# Tuning an Antibody Fv Against a Polyketide Synthase Carrier Domain

The target is the carrier domain of the reducing polyketide synthase PksF from Alternaria solani.

Target sequence: QATDIVVEAIQTQLSSLLVVSKDDIDSQRAIYRYGVDSLVAVEMRNWFSKAIGADVGTADIMSDISIWLLAVKVAGKS

Starting design, an antibody Fv with a heavy and a light chain: VH: EVQLVESGGGLVKPGGSLRLSCAASGFTFSDADMNWVRQAPGKGLEWVGRINTKAAGAPTDYAAPVKGRFTISRDDSKNTLYLQMNSLKSEDTAVYYCTTYDVSDDTGEPVEYWGQGTLVTVSS VL: QSVLTQPPSVSGAPGQRVTISCTGSSSNSELGGYVYWYQQLPGTAPKLIIYGKNNRPSGVPDRFSASKSGPSASLAITGLQAEDEADYYCQSNHYNGEYLAVFGTGTKVTVL

Backbone model:
Amino acid sequence: QATDIVVEAIQTQLSSLLVVSKDDIDSQRAIYRYGVDSLVAVEMRNWFSKAIGADVGTADIMSDISIWLLAVKVAGKS
Amino acid sequence: EVQLVESGGGLVKPGGSLRLSCAASGFTFSDADMNWVRQAPGKGLEWVGRINTKAAGAPTDYAAPVKGRFTISRDDSKNTLYLQMNSLKSEDTAVYYCTTYDVSDDTGEPVEYWGQGTLVTVSS
Amino acid sequence: QSVLTQPPSVSGAPGQRVTISCTGSSSNSELGGYVYWYQQLPGTAPKLIIYGKNNRPSGVPDRFSASKSGPSASLAITGLQAEDEADYYCQSNHYNGEYLAVFGTGTKVTVL
């Protein structure tokens, strides 16, 4: 499904930005919980725009919304 | 413009307590995650901990040497970040900085802010 | 405990190139993805000079650059100038059940 593809992409990008195993990234938890700070959030926003084509603000990336819910929002534009 | 001003440093005996404050102005404090970083005299930088926004539930993270002894809190009504330091040890002697990053609306690049630091000396 | 090891000092004459290494000390094959670099002039707070893979904030000269290969990162200063005399720190973000920001041990750059 589109949501699952976006979840996998987020997990892959987080493991490239941080020292964390992709397998340890639970989609029911927020990105912030994995050690994203404001600098990493800027990189994530730019990645969403360039790689996914989604306009995701740094406030959403730093929020307590789960990776899965964020993926629903990104995928659910159709 | 943006200012971060630390205060509350001083001389304290081992086992004592001290509360540092970081007064913030010139930006929307309630939207910012905040960090404490310390530097012992003549030594390198050491991250102490962080606190996220109240909107995110104000979660905190701490470096291992201070976990259980230090508590970071924030009061958004006063634009102030706090560091409560308990059970102080000589190795806690350092200049303590509060820091944050923001994103420039004009360029999209990160903008860093650091305070001037406040000295904590733990000595008998 | 996580440690990012840097040489204690490097030196060079004006106009020369110096490099500062930053190496993880654990079994991790990666140095935390992105590595940030800070400059600290004497008596001042640190200043961010490299973020992301090799991005410079506005006002940082292009003679500063960074690279990363496996567990090691490097900051290069070309065209060394007297005002580059400072302490330099790398920093990475790590997660193994909890968040940790790790600074390097620091390198003093001396301009001869």

Residues are numbered sequentially along each chain. Every effect reported here, like every structure, was computed: it rests on an interface score from a structure prediction model, not on a measurement.

## 1. Light Gly32 to Phe

The first mutation replaced light Gly32, in CDR-L1, with Phe. With no side chain to offer, the glycine made only slight contact with target Leu17 and Val19.

The mutant ranked worse than the starting design, which remained the best design so far. The model did not settle on a reliable placement for the mutant complex, so Phe32's contacts could not be read. A bulky ring may have been hard to fit where glycine had sat, but that is only an inference.

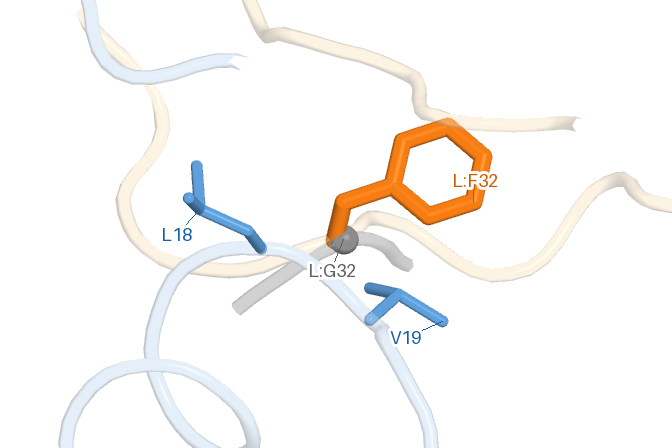
Light Gly32 to Phe, with the old side chain in gray, the new one in orange and target residues Leu18 and Val19 in blue. Only one of the repeated predictions is pictured each time, with dashes for its possible hydrogen bonds; some don't hold up in repeat predictions, and the text doesn't count them.

## 2. Heavy Ile51 to Glu, heavy Tyr101 to Lys, light Gly32 to Leu

Three mutations were made together. Heavy Ile51, in CDR-H2, had no steady contact with the target. Heavy Tyr101, in CDR-H3, lay against target Leu39, and light Gly32 again sat at the edge of target Leu17 and Val19.

Computed binding went down, and the starting design was kept. Again the predicted complex was too uncertain to show new contacts. Exchanging an aromatic ring for a charged lysine beside a leucine plausibly cost hydrophobic contact, but the three mutations were not separated.

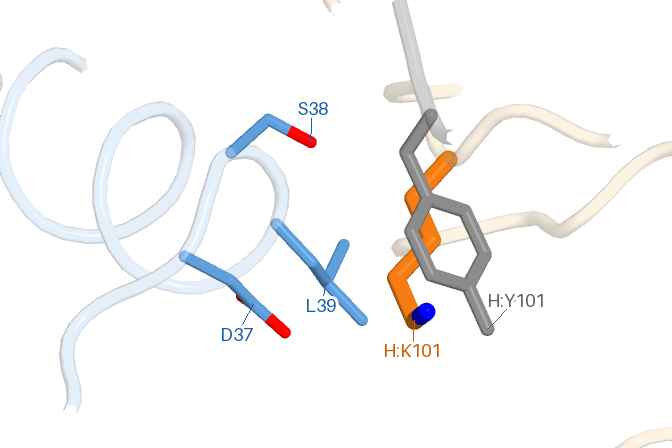
Heavy Tyr101 to Lys, shown with target residues Asp37, Ser38 and Leu39.

## 3. Heavy Val103 to Thr, light Tyr34 to Trp, light Tyr95 to Asp

This mutant altered three residues that all touched the target. Heavy Val103, in CDR-H3, rested on target Val42. Light Tyr34, in CDR-L1, covered target Leu17 and Glu43, while light Tyr95, in CDR-L3, lay over target Arg33 and Tyr34.

By the score, the mutant was inferior to the best design so far, which did not change. No trustworthy arrangement emerged for the new side chains. Asp95 would have brought a negative charge near the positive Arg33, yet any such attraction did not rescue the combination. The contacts cannot say which mutation did the harm.

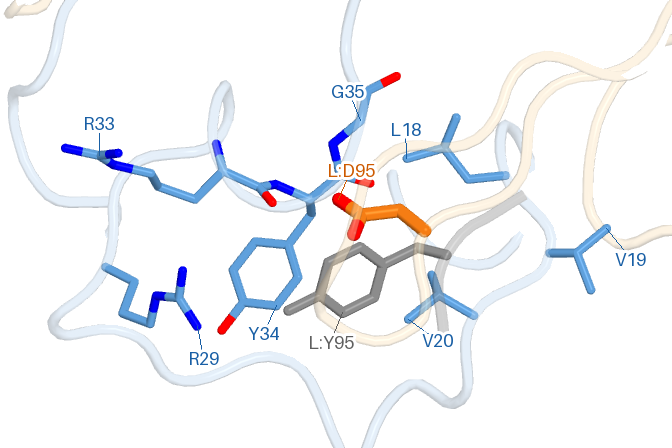
Light Tyr95 to Asp, with the variant laid onto the earlier design's pose, near target residues Leu18, Val19, Val20, Arg29, Arg33, Tyr34 and Gly35.

## 4. Heavy Val103 to Glu, light Gly52 to Lys, light His94 to Ile

Heavy Val103, the residue resting on target Val42, was now changed to an acid. Light Gly52, in CDR-L2, and light His94, in CDR-L3, were mutated with it; neither had a steady contact with the target.

The predicted effect was negative, so the starting design stayed in place. The model gave no dependable view of the altered interface. Since Val103 was the only one of the three with a clear contact, losing its hydrophobic match to Val42 is a reasonable suspect, though not an isolated one.

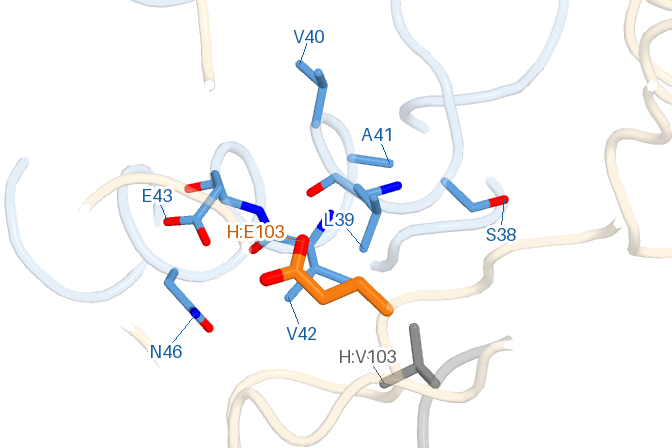
Heavy Val103 to Glu, with the variant laid onto the earlier design's pose, near target residues Ser38, Leu39, Val40, Ala41, Val42, Glu43 and Asn46.

## 5. Heavy Arg50 to Lys, heavy Asp105 to Glu, light Tyr99 to Val

Heavy Arg50, in CDR-H2, lay against target Tyr32 and its side chain hydrogen-bonded to the backbone of target Val36. Heavy Asp105, in CDR-H3, had no steady contact. Light Tyr99, in CDR-L3, rested on target Gly35. The first two mutations kept the charge of the side chain; the third removed an aromatic ring.

This mutant was expected to be a far stronger binder. It became the best design so far, and all three mutations were carried forward.

The binder shifted on the target. Lys50 touched target Tyr32 and Met62 only lightly, and neither Glu105 nor Val99 made a steady contact. The gains appeared elsewhere: heavy Ala56 now sat against target Ala59 and Met62, and heavy Asp61 formed a salt bridge with target Arg33. The new placement probably mattered more than the replaced side chains' own contacts, but no single mutation can be credited.

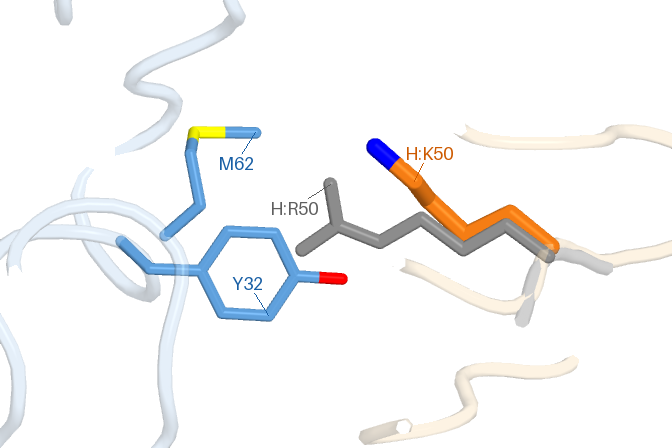
Heavy Arg50 to Lys, with the old binder laid onto the new pose, near target residues Tyr32 and Met62.

## 6. Light Tyr34 to Phe

In the shifted pose, light Tyr34 covered target Leu39, Val40 and Glu43, and also hydrogen-bonded to Glu43. The mutation to Phe kept the ring but removed its hydroxyl group.

The mutant ranked worse, and Tyr34 was retained. Phe34 still rested on target Val40 and Glu43, but the hydrogen bond was gone, as was the contact with Leu39. The likely lesson is that this position uses both the ring and the hydroxyl.

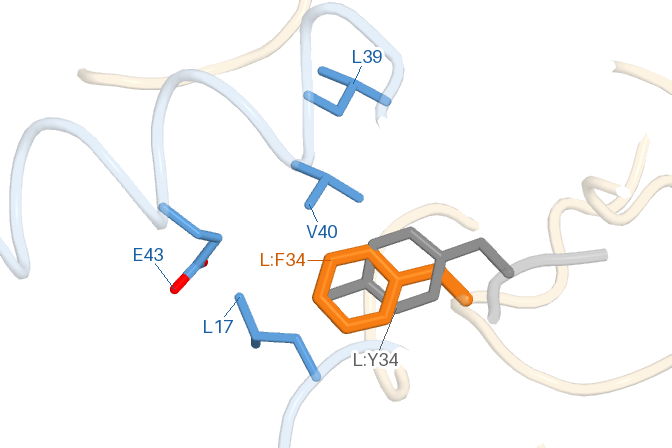
Light Tyr34 to Phe, shown with target residues Leu17, Leu39, Val40 and Glu43.

## 7. Light Gly32 to Phe

The first mutation was tried again, now in the shifted pose, where light Gly32 made slight contact with target Val19 alone.

Once more computed binding went down, and glycine stayed. This time the contacts were visible, and they looked favorable: Phe32 lay against target Leu18 and Val20, while nearby light residues gained contacts, including a hydrogen bond from Asn93 to the backbone of target Gly35. The contacts therefore do not explain the result.

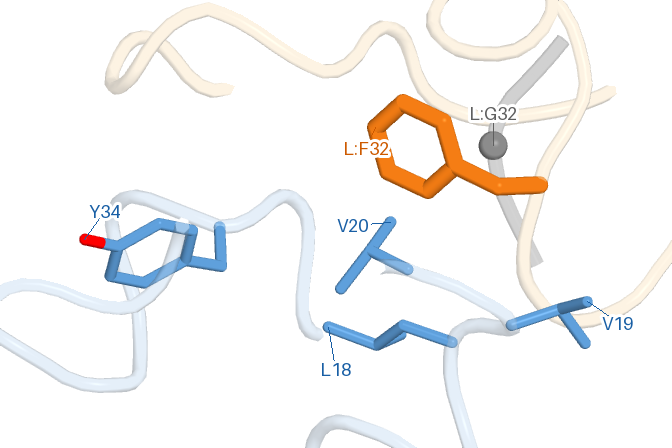
Light Gly32 to Phe in the later design, shown with target residues Leu18, Val19, Val20 and Tyr34.

## 8. Light Tyr95 to Ser

Light Tyr95 now hydrogen-bonded to target Arg29 and lay across target Arg29, Arg33 and Tyr34. The mutation exchanged this large ring for a small polar side chain.

The mutant was superior by the score and became the best design so far, with Ser95 carried forward. Ser95 hydrogen-bonded to the backbone of target Val19, and light His94 formed a backbone-to-backbone hydrogen bond with target Gly35. Heavy Asn52 lost its contact with target Tyr32. A small side chain that can still hydrogen-bond may have let this loop sit better against the target.

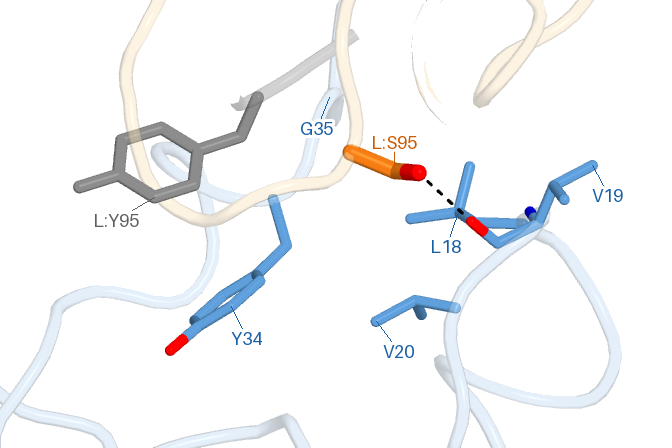
Light Tyr95 to Ser, with the old binder laid onto the new pose, near target residues Leu18, Val19, Val20, Tyr34 and Gly35.

## 9. Light Val99 to Tyr

Light Val99, introduced earlier along with two other mutations, now lay against target Tyr32 and Arg33. This mutation returned the position to its original Tyr.

The predicted effect was positive, and Tyr99 was carried forward in the new best design so far. It rested on target Tyr32 and Gly35 and paired backbone to backbone with Arg33. Heavy Lys50 and Asp61 also came to lie against Tyr32. The larger aromatic side chain probably offered more surface to Tyr32 than valine could.

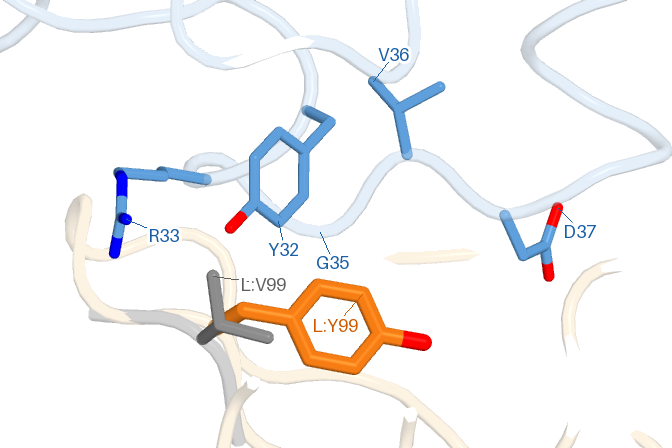
Light Val99 to Tyr, shown with target residues Tyr32, Arg33, Gly35, Val36 and Asp37.

## 10. Light Tyr99 to His

The same residue, light Tyr99, was next changed to His, a smaller and more polar aromatic. The tyrosine touched target Tyr32 and Gly35 and had its backbone pairing with Arg33.

The mutant was expected to be a far weaker binder, so Tyr99 remained. Yet His99 kept those contacts, added one with the Arg33 side of the site, and hydrogen-bonded to the backbone of Tyr32. The listed contacts do not account for so large a drop.

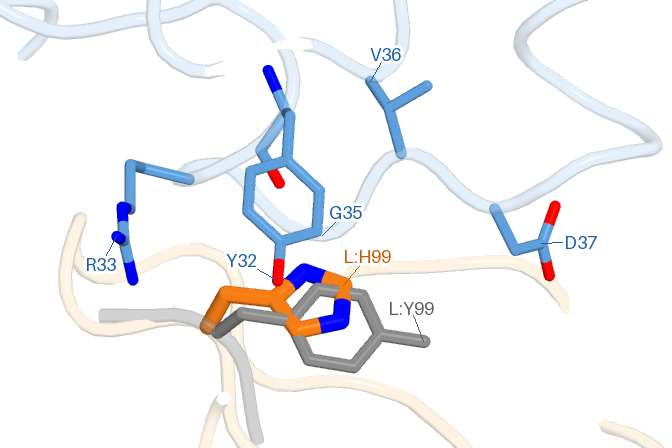
Light Tyr99 to His, shown with target residues Tyr32, Arg33, Gly35, Val36 and Asp37.

## 11. Heavy Lys50 to Trp

Heavy Lys50 lay along target Tyr32. The mutation put a large aromatic side chain in its place.

Computed binding went down sharply, and Lys50 was kept. The pose moved: Trp50 rested on target Asp37 instead, heavy Ala56 lost target Ala59 and Met62, and heavy Asp61 lost its hydrogen bond to Tyr32. The bulk of tryptophan probably disturbed the neighboring contacts.

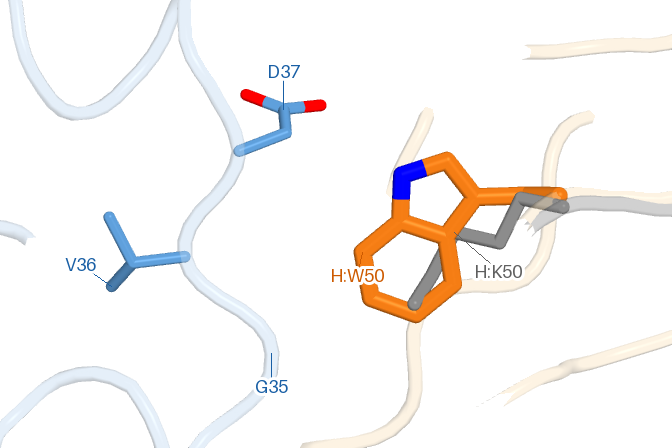
Heavy Lys50 to Trp, with the old binder laid onto the new pose, near target residues Gly35, Val36 and Asp37.

## 12. Light Gly52 to His

Light Gly52, in CDR-L2, sat at the margin of the interface, with slight contact to target Leu39.

The mutant ranked about level with the best design so far, which was left unchanged. His52 brushed target Leu39 and Glu43, and light Asn93 gained a hydrogen bond to target Asp37. So marginal a position probably has little influence.

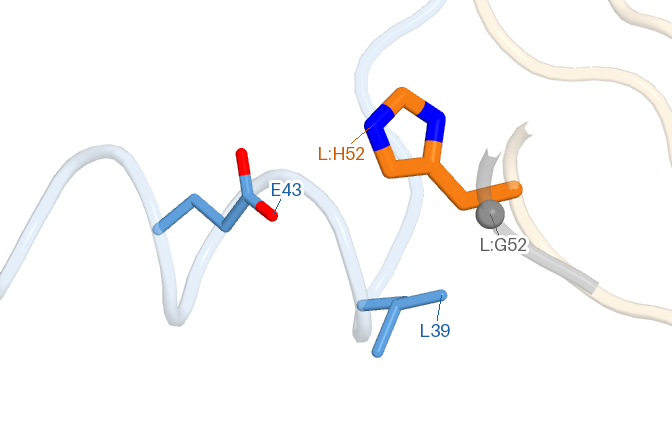
Light Gly52 to His, shown with target residues Leu39 and Glu43.

## 13. Light Gly32 to Asn

Light Gly32 now paired backbone to backbone with target Val19. The mutation added a modest polar side chain.

The score hardly moved, and glycine was retained. Asn32 lay against target Leu18, and light Tyr34 gained target Leu17 and Leu18, but the Val19 pairing and the hydrogen bond from light Ser95 were lost. Gains and losses may have roughly balanced.

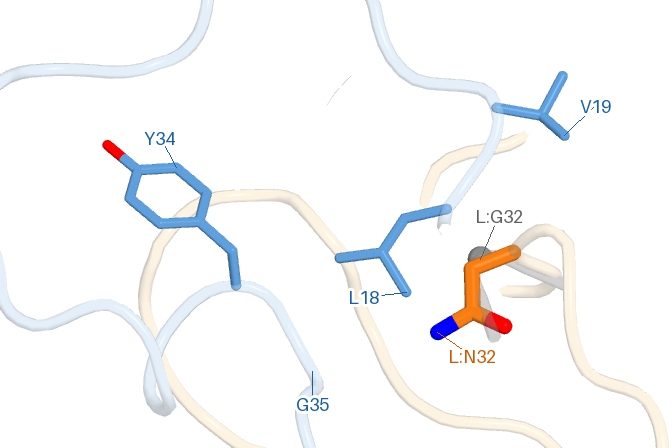
Light Gly32 to Asn, shown with target residues Leu18, Val19, Tyr34 and Gly35.

## 14. Light Leu31 to Phe, light Gly32 to Asn, light Ser95 to Phe

Light Leu31, in CDR-L1, touched target Val19 slightly; Gly32 paired with Val19's backbone, and Ser95 hydrogen-bonded to it.

The combination ranked far worse and was not adopted. Phe31 had no steady contact, Asn32 lay against target Leu18 and hydrogen-bonded to the backbone of Gly35, and Phe95 covered target Val20 and Tyr34. Because Asn32 alone had been nearly neutral, suspicion falls on the two phenylalanines or on the combination. Phe95 could not replace serine's side-chain hydrogen bond.

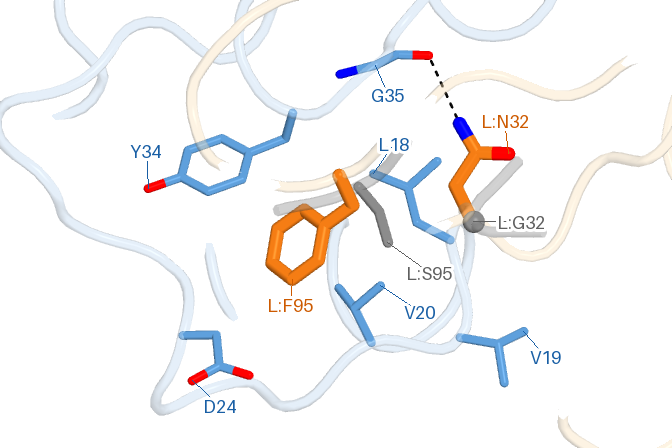
Light Ser95 to Phe and light Gly32 to Asn, shown with target residues Leu18, Val19, Val20, Asp24, Tyr34 and Gly35.

## 15. Heavy Ala56 to Leu

Heavy Ala56, in CDR-H2, fitted against target Ala59, Met62 and Ser63. Leucine is also hydrophobic, but larger.

By the score the mutant was far inferior, and alanine stayed. Leu56 touched the same three residues, but heavy Asn52 lost its hydrogen bond to the backbone of Met62, heavy Pro59 lost Tyr32, and light Ser95 lost its bond to Val19. The extra bulk probably upset a close fit.

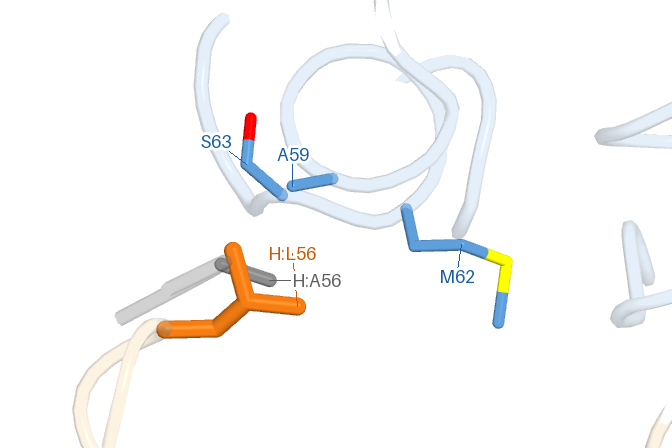
Heavy Ala56 to Leu, shown with target residues Ala59, Met62 and Ser63.

## 16. Light Ser29 to Val, light Tyr34 to His, light Ser95 to Ala

Light Ser29, in CDR-L1, had slight contact with target Val19. Tyr34 covered target Leu39, Val40 and Glu43 and hydrogen-bonded to Glu43, while Ser95 held the backbone of Val19.

This mutant was expected to be a weaker binder, and none of its mutations was kept. Val29 had no steady contact. His34 kept the hydrogen bond to Glu43 but covered only Val40, and Ala95, unable to hydrogen-bond through its side chain, made slight contact with target Val20 and Tyr34. Lost contacts at positions 34 and 95 may both have contributed; their shares are unknown.

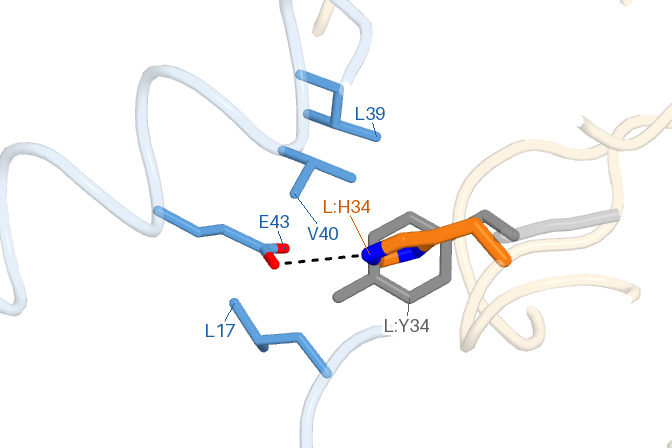
Light Tyr34 to His, shown with target residues Leu17, Leu39, Val40 and Glu43.

## 17. Light Asn28 to Ser

Light Asn28, in CDR-L1, made only slight contact with target Val19. The mutation exchanged one small polar side chain for another.

Essentially no change was predicted, and Asn28 was retained. Ser28 kept the same slight contact, while hydrogen bonds appeared from heavy Asp33 to target Ser38 and from light Asn93 to target Asp37. The similar chemistry at the interface's edge fits the flat result.

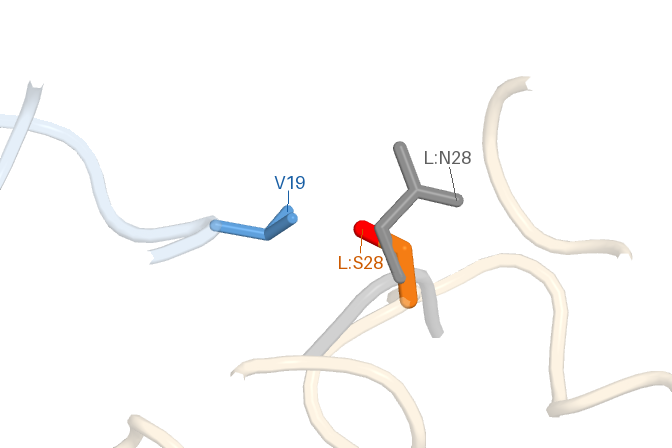
Light Asn28 to Ser, shown with target residue Val19.

## 18. Light Tyr99 to Thr

Light Tyr99 still lay against target Tyr32 and Gly35 and paired with the backbone of Arg33. The mutation replaced its ring with a short polar side chain.

The predicted effect was strongly negative, and Tyr99 was kept. Thr99 touched target Tyr32 and Arg33 but lost Gly35 and the backbone pairing, and heavy Asp61 no longer lay against Tyr32. The loss of aromatic surface is a likely cause.

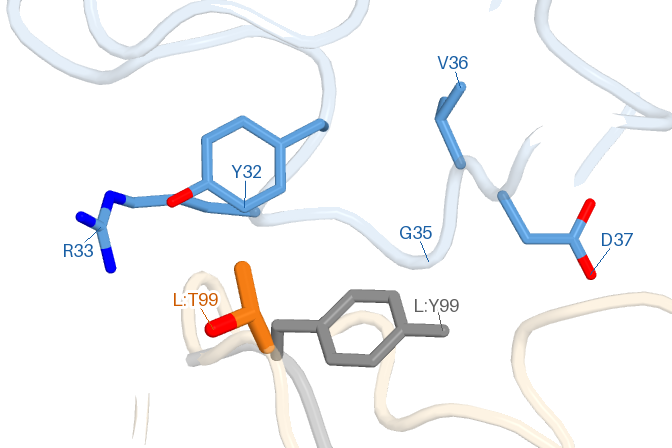
Light Tyr99 to Thr, shown with target residues Tyr32, Arg33, Gly35, Val36 and Asp37.

## The best design overall

The best design overall was the mutant from section 9. It differs from the start by heavy Arg50 to Lys, heavy Asp105 to Glu and light Tyr95 to Ser, and its computed binding was far better.

Final design: VH: EVQLVESGGGLVKPGGSLRLSCAASGFTFSDADMNWVRQAPGKGLEWVGKINTKAAGAPTDYAAPVKGRFTISRDDSKNTLYLQMNSLKSEDTAVYYCTTYDVSEDTGEPVEYWGQGTLVTVSS VL: QSVLTQPPSVSGAPGQRVTISCTGSSSNSELGGYVYWYQQLPGTAPKLIIYGKNNRPSGVPDRFSASKSGPSASLAITGLQAEDEADYYCQSNHSNGEYLAVFGTGTKVTVL

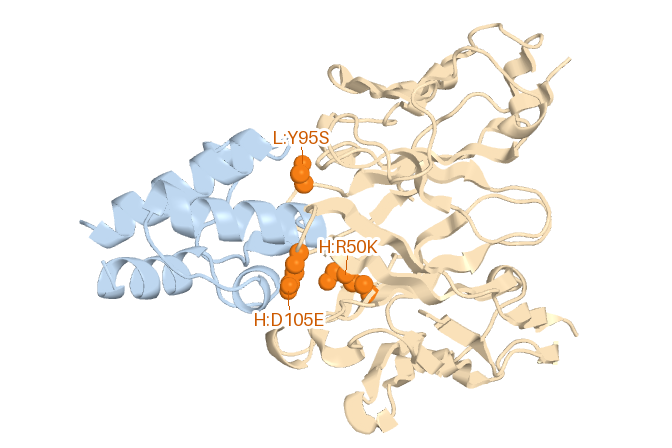
The whole final complex, with the target in pale blue, the binder in pale orange and the side chains that differ from the start as orange spheres.

## What this target wants from a binder

The predictions favor a heavy chain that surrounds target Tyr32 and reaches Ala59 and Met62. Lys50 suited this pose and Trp did not, though the benefit of Lys over Arg was never isolated. Small Ala56 was preferred to Leu. Asp61 complemented the positive charge of target Arg33, although it was never mutated.

On the light chain, position 99 favored Tyr over Val, His and Thr. Position 34 favored Tyr, which combined ring contacts with a hydrogen bond to target Glu43; Phe was worse, and Trp and His appeared only in losing combinations. Position 95 favored Ser over Tyr, while Asp, Phe and Ala also failed only in combinations.

Light Gly32 tolerated Asn but not Phe, and light positions 28 and 52 accepted the single changes tried. The predictions advise against added bulk at heavy 50 and 56 and at light 32. They also suggest caution in replacing heavy Tyr101 or Val103, where the evidence comes only from combined mutations. A plausible contact was no guarantee of a better prediction.